Biochemist: The target is a DUF3895 domain-containing protein from Bacillaceae, possibly a single domain of it: MGQISFEDLFAEQAKEKRESTPTPLYKEILALIESEISSALEICECLIESGQVSNERYSSNKPKAYPKICSLLDEMVQQGNVIFIADKNKKDRIYRLNKK

The starting design is an 81-residue minibinder: MRIRARARRFFINLYRVRLTVRGRQFTFYYNFKSRKLAALGMLGYPESAREFLKDIARRVIREFLARGDQDEMEMELEVDQ

The two are predicted to dock like this:
């Protein structure tokens, strides 16, 4: 290895990240869609597990963040980045990357 | 550098890998069907740092799948800088 060490880059980035705003949630969602995670519920659970959205839930155990995640996905559909496939059993909206 | 790794199945086709590096935790989701890996919470880091940790996460997933006998795996890796 002849480059700057990973630890040096990591330390510098952590400092700068503290001073800047967090990465927009839609970019995190897009990364999951790019990996072909197509279920809005699964996307929501991934974001909850990683600490990106609240773990608050309705009494049905459905994440309270689910409508927000679907709203962001629908915006991506409007922008042409994502395709809406179906609302599986009217309980889980399915999307995929719009590959062109 | 020492990296602590934990892996488990998160959904039927999704595996979660968490890497701890100097007290900082990074989360990855591996889609077994597409064979693609998503890195979360790293968009503010240089691409080289993200790709390096993704390579480590792929190694952890390969080991986890090869063992095939655990619900969750924990291991430590010593890697070059």
């Amino acid at each position: 290895m002849g480059q700057i060490s990973f630890e040096d880059l990591f330390a510098e980035q952590a400092k700068e990240k503290r001073e800047s705003t967090p990465t927009p949630l839609y970019k995190e969602i897009l990364a999951l869609i790019e990996s072909e995670i197509s279920s809005a519920l699964e996307i929501c659970e991934c974001l909850i597990e990683s600490g990106q959205v609240s773990n608050e839930r309705y009494s049905s155990n459905k994440p309270k963040a689910y409508p927000k995640i679907c709203s962001l996905l629908d915006e991506m559909v409007q922008q042409g980045n994502v395709i809406f496939i179906a609302d599986k059993n009217k309980k889980d909206r399915i999307y995929r990357l719009n590959k062109k | 550098m020492r990296i602590r790794a934990r892996a488990r199945r998160f959904f039927i086709n999704l595996y979660r890998v968490r890497l701890t590096v100097r007290g900082r935790q990074f989360t990855f989701y591996y889609n077994f069907k597409s064979r693609k890996l998503a890195a979360l919470g790293m968009l503010g880091y240089p691409e080289s740092a993200r790709e390096f940790l993704k390579d480590i996460a792929r190694r952890v997933i390969r080991e986890f799948l090869a063992r095939g006998d655990q619900d969750e795996m924990e291991m430590e890796l010593e890697v070059d800088q």

Where do they meet?

Structural biologist: The binder's strands lie across target helices, covering hydrophobic Leu32, Ile37 and Cys46 amid acidic Glu36, Glu42, Glu45 and Glu49. Binder loops reach target Phe10, Thr23 and Lys27. Every structure and outcome here is predicted, and none is measured.

Biochemist: What happens in the first round, with binder phenylalanine 10 to tyrosine and valine 21 to alanine?

Structural biologist: The design ranks worse than the start. Binder Phe10 originally rests on target Glu45, Cys46 and Glu49, while Val21 grazes target Phe6 and Phe10. The variant cannot be placed reliably, so the cause stays open.

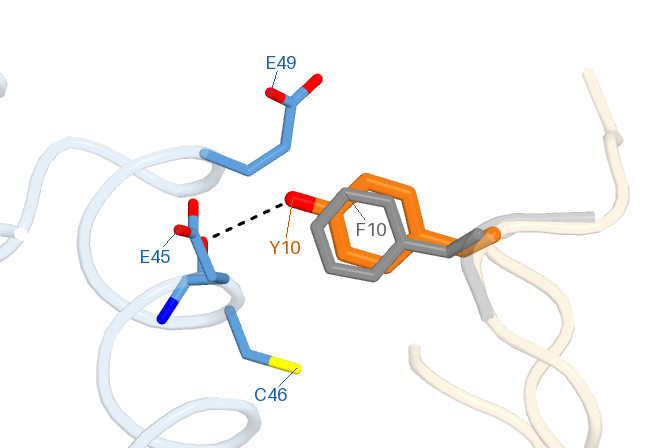
Phenylalanine 10 to tyrosine, with the old side chain gray, the new one orange, and target Glu45, Cys46 and Glu49 blue. Here and below, any dashes link polar atoms that lie close in one sampled model; the discussion ignores those that don't recur across predictions.

Biochemist: And threonine 27 to histidine with serine 34 to leucine?

Structural biologist: Computed binding goes down sharply. Thr27 normally touches target Ser50, and Ser34 hydrogen-bonds to the backbone of target Ser35. Leucine's side chain cannot make that bond, but with no trustworthy pose, either replacement could be responsible.

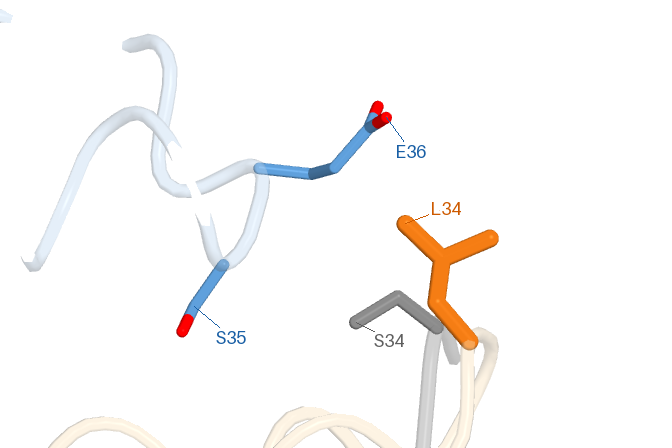
Serine 34 to leucine, beside target Ser35 and Glu36.

Biochemist: What about leucine 43 to tryptophan?

Structural biologist: Predicted affinity increases, making this the running best. The loop residue keeps target Thr23 and Lys27 and adds Pro24, probably because a broad indole ring sits well against proline. Elsewhere, binder Arg8 gains a salt bridge to target Glu49, while Ala38 loses its backbone hydrogen bond to target Ser35.

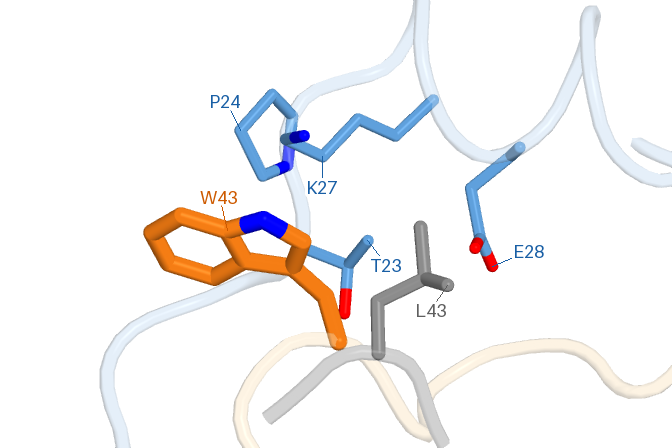
Leucine 43 to tryptophan, with target Thr23, Pro24, Lys27 and Glu28.

Biochemist: How about arginine 22 to leucine plus alanine 38 to asparagine?

Structural biologist: The calculation strongly disfavors them. Beforehand, Arg22 lies against target Phe6 and Ala38 against target Leu32. A polar amide may suit that leucine poorly, though no dependable structure emerges to test the idea.

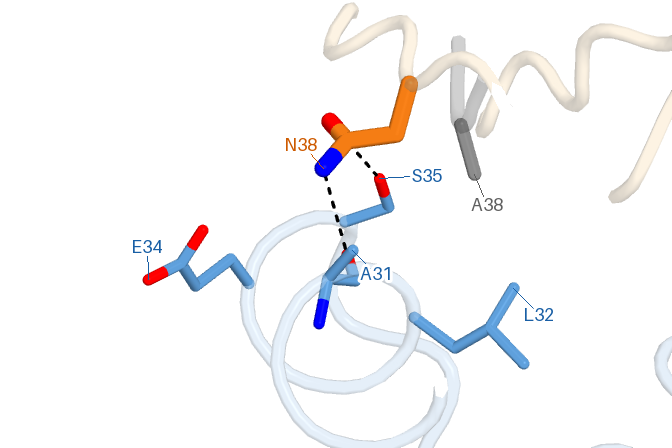
Alanine 38 to asparagine, near target Ala31, Leu32 and Ser35.

Biochemist: And phenylalanine 10 to tyrosine with valine 21 to tryptophan?

Structural biologist: That ranks far worse. Tyr10 retains the old packing and hydrogen-bonds to target Glu45's backbone, while Trp21 adds target Glu7 alongside target Phe10. The binder's Arg8 salt bridge disappears, but the contacts hardly explain so large a drop. Both tyrosine variants lose, though neither isolates it.

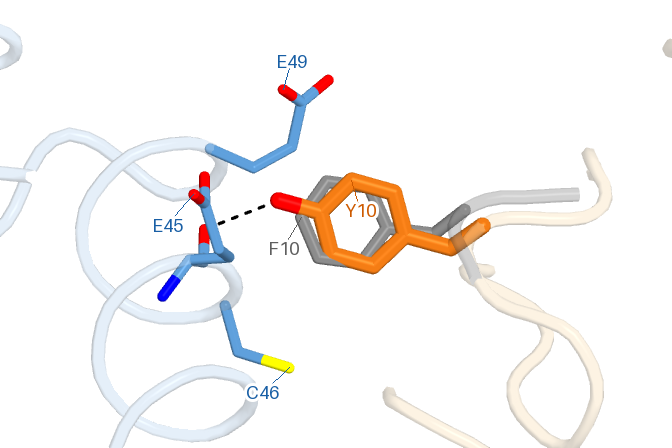
Phenylalanine 10 to tyrosine, against target Glu45, Cys46 and Glu49.

Biochemist: What follows from leucine 40 to tyrosine and tyrosine 45 to glutamine?

Structural biologist: Predicted affinity decreases steeply. In the running best, Leu40 covers target Glu28 and Leu32, and Tyr45 brushes target Phe10. The new arrangement is uncertain, so disrupted hydrophobic packing is only a guess.

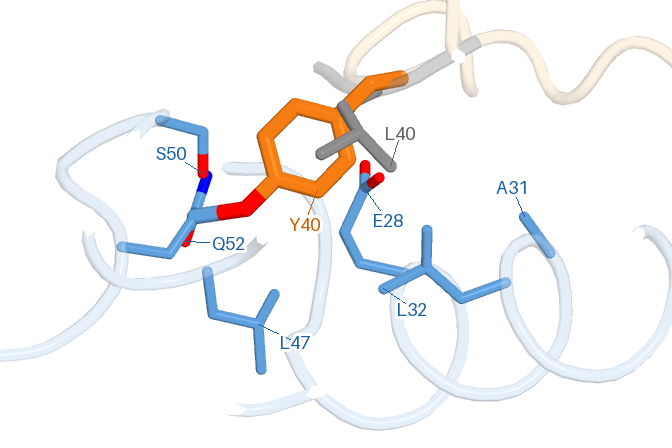
Leucine 40 to tyrosine, among target Glu28, Ala31, Leu32 and Ser50.

Biochemist: And leucine 14 to arginine with alanine 49 to leucine?

Structural biologist: Together they are expected to hurt. Arg14 still touches target Ile37 and adds a salt bridge to Glu42, while binder position 49 switches from target Leu9 to Phe6. Holding a charge beside isoleucine may cost more than the bridge returns.

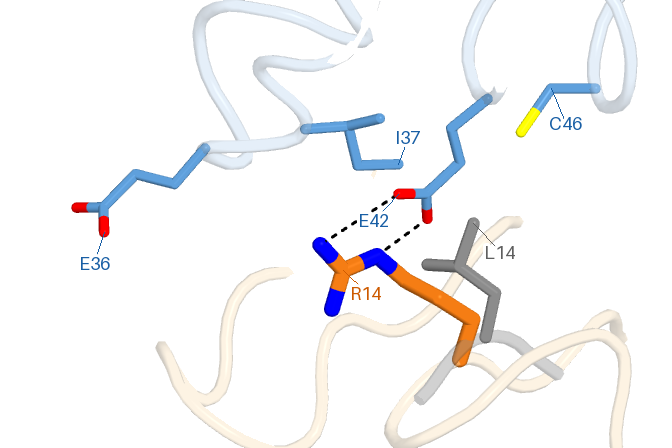
Leucine 14 to arginine, near target Ile37 and Glu42.

Biochemist: What about lysine 36 to leucine and leucine 40 to lysine?

Structural biologist: Computed binding goes down a long way. Leu36 preserves the packing but forfeits the salt bridge to target Glu36, and Lys40 leaves target Glu28 and Leu32 for Ser50. Binder Arg18 and Asn31 also lose hydrogen bonds to the target backbone. Each loss could contribute.

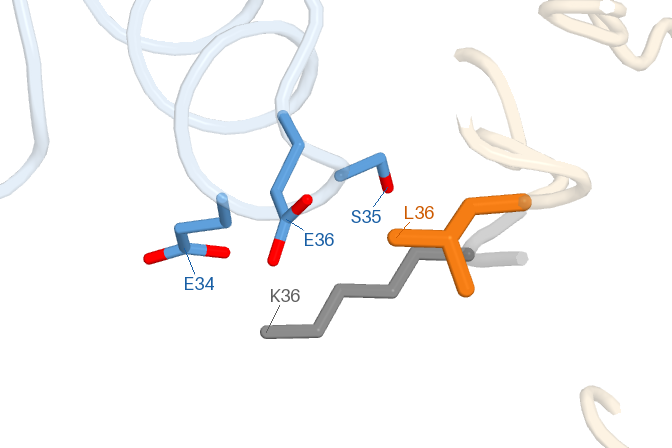
Lysine 36 to leucine, beside target Glu34, Ser35 and Glu36.

Biochemist: And alanine 39 to leucine alone?

Structural biologist: It ranks worse. Either side chain only skims target Ala31, so the bulk buys nothing locally. Binder Arg8, Arg22 and Ala49 lose contacts, suggesting an indirect disturbance.

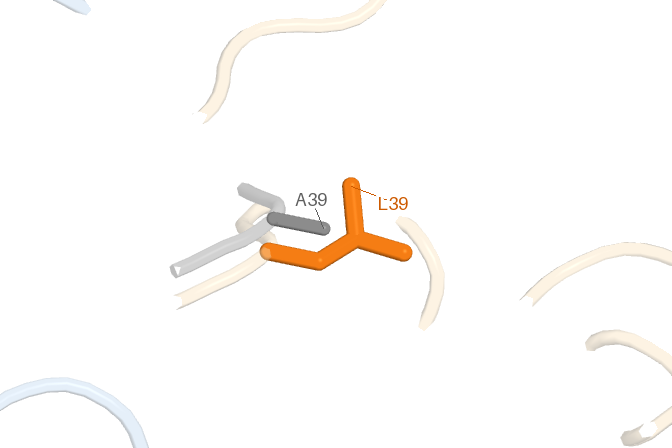
Alanine 39 to leucine, with no target residue close enough to draw.

Biochemist: How does a round with lysine 36 to serine and aspartate 55 to tyrosine fare?

Structural biologist: It is disfavored by the calculation. Ser36 keeps target Ser35 but loses Glu36, and binder position 55 has no stable contact either way. Both Lys36 replacements remove the salt bridge, which suggests it matters, although each comes with another change.

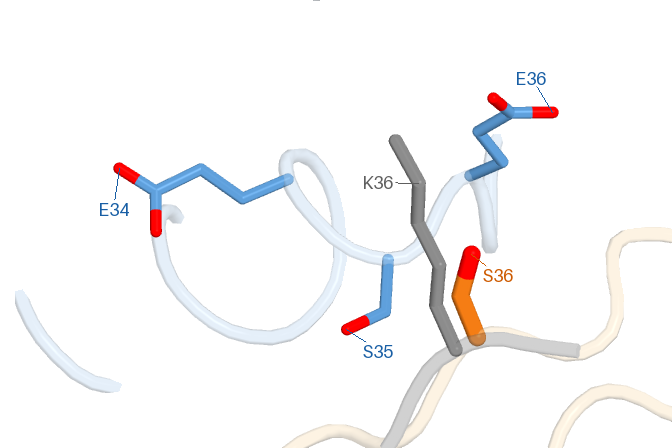
Lysine 36 to serine, beside target Glu34, Ser35 and Glu36.

Biochemist: And asparagine 31 to isoleucine with alanine 38 to phenylalanine?

Structural biologist: They rank far worse, with no reliable placement. Isoleucine lacks the amide with which Asn31 bonds to the backbone of target Ser35 and Glu36. Phenylalanine may also crowd the spot where Ala38 meets target Leu32.

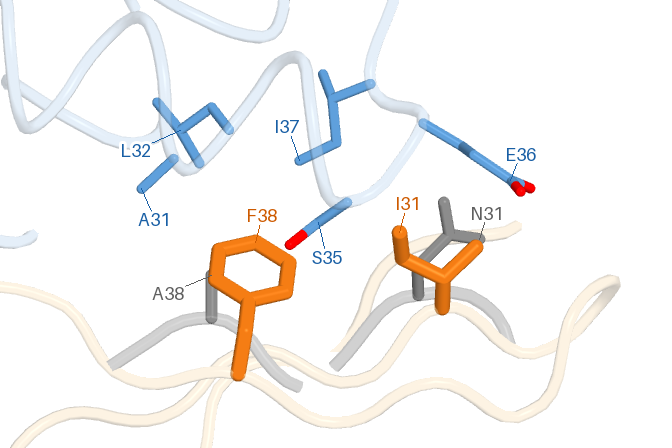
Asparagine 31 to isoleucine and alanine 38 to phenylalanine, around target Leu32, Ser35 and Glu36.

Biochemist: What about tyrosine 45 to tryptophan and serine 48 to isoleucine?

Structural biologist: Computed binding goes up, and both join Trp43 in the running best. Where tyrosine scarcely reaches target Phe10, Trp45 spreads over Phe10, Gln13, Ala14 and Lys17. Position 48 trades a glancing contact with target Ile4 for one with Leu9. The larger ring is a plausible explanation, but the gain belongs to the pair.

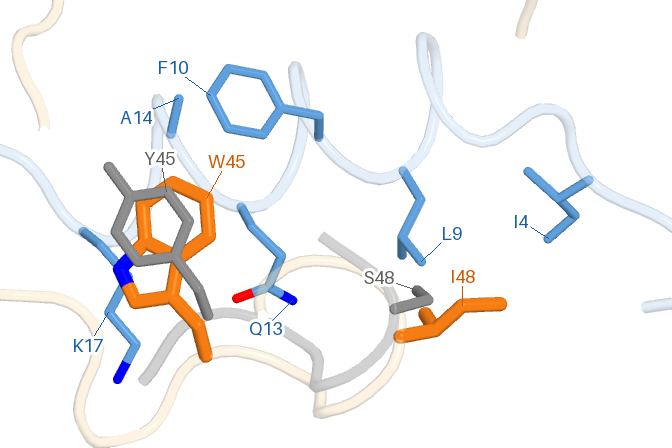
Tyrosine 45 to tryptophan and serine 48 to isoleucine, with target Leu9, Phe10, Gln13, Ala14 and Lys17.

Biochemist: And serine 34 to arginine?

Structural biologist: Predicted affinity is essentially unchanged, so serine stays. Arginine gives up the hydrogen bond to target Ser35's backbone and forms a salt bridge with Glu36, apparently an even trade.

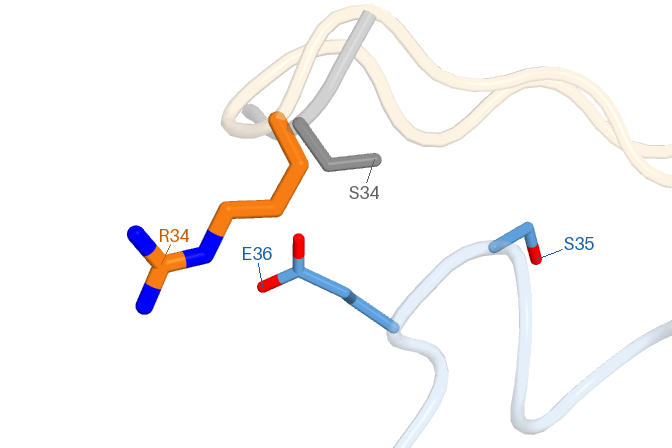
Serine 34 to arginine, beside target Ser35 and Glu36.

Biochemist: What comes of arginine 6 to serine with tyrosine 29 to phenylalanine?

Structural biologist: The calculation favors them, and both are carried forward. Neither residue at binder position 6 engages the target steadily. Phe29 loses the hydrogen bond to target Cys46's backbone but still covers Leu32 and Cys46, adding Glu49. Binder Arg18 gains a salt bridge to that glutamate. This patch may prefer a plain ring, though Ser6 could also contribute.

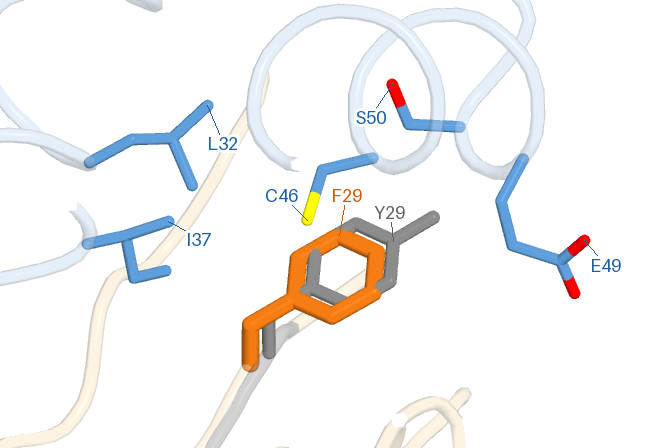
Tyrosine 29 to phenylalanine, among target Leu32, Cys46 and Glu49.

Biochemist: And proline 46 to alanine?

Structural biologist: It ranks about the same, and proline remains. Alanine turns a faint touch on target Gln13 into packing and a backbone hydrogen bond. Greater loop flexibility might offset those gains.

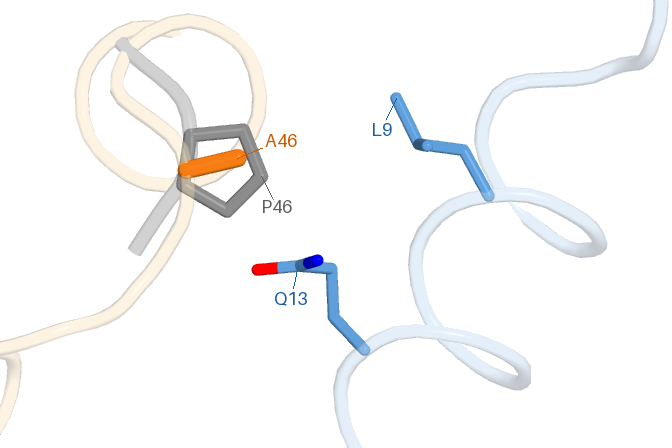
Proline 46 to alanine, near target Leu9 and Gln13.

Biochemist: How about arginine 24 to methionine and phenylalanine 29 to arginine?

Structural biologist: They are expected to hurt badly. Met24 keeps target Lys17 and adds Phe10 and Ala14. Arg29 retains the ring's neighbors, bonds to target Cys46's backbone and pairs with Glu49, but binder Arg18 loses its hold on that glutamate. Partly burying a charge, and competing for Glu49, may outweigh the new contacts.

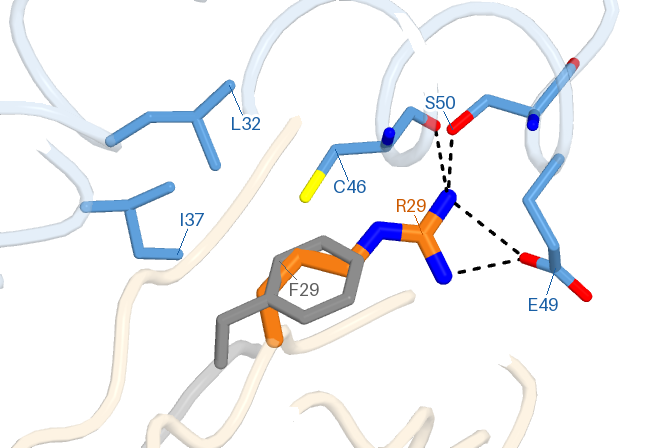
Phenylalanine 29 to arginine, among target Leu32, Cys46 and Glu49.

Biochemist: Which design is best overall?

Structural biologist: The one carrying Ser6, Phe29, Trp43, Trp45 and Ile48, which ranks far better than the start and has a confidently predicted interface: MRIRASARRFFINLYRVRLTVRGRQFTFFYNFKSRKLAALGMWGWPEIAREFLKDIARRVIREFLARGDQDEMEMELEVDQ

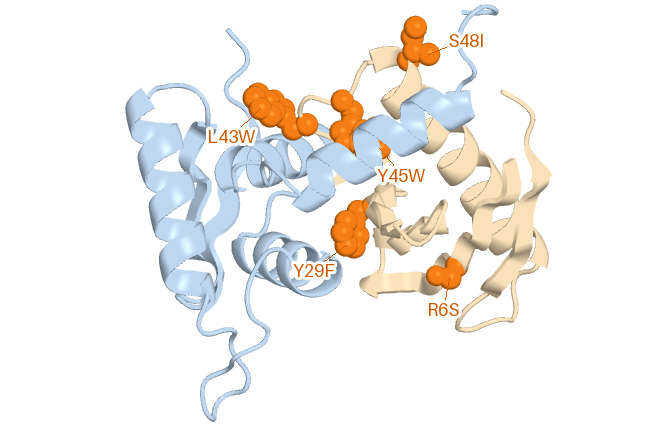
The whole final complex, with the target pale blue, the binder pale orange and side chains differing from the start as orange spheres.

Biochemist: So what does this target want from a binder?

Structural biologist: The predictions favor a hydrophobic strand face, with binder Phe10, Phe11, Leu14, Phe29, Leu40 and a small Ala38 covering the region around target Leu32, Ile37 and Cys46. They also favor large aromatics in the loop: Trp43 against target Pro24, the only gain traced to a single replacement, and probably Trp45 beside target Phe10.

Around that packing, the preferred design sets Arg8, Arg16 and Arg18 against target Glu49, Lys36 against target Glu36, and Asn31 against the target backbone. Binder position 34 accepts serine or arginine.

The predictions argue against leucine at binder position 39 and, less certainly because the replacements are paired, against positive charge at 14, 29 or 40, tyrosine at 10, larger residues at 38, and stripping the polar contacts from 31, 34 or 36. An added salt bridge or hydrogen bond alone is no assurance of better computed binding.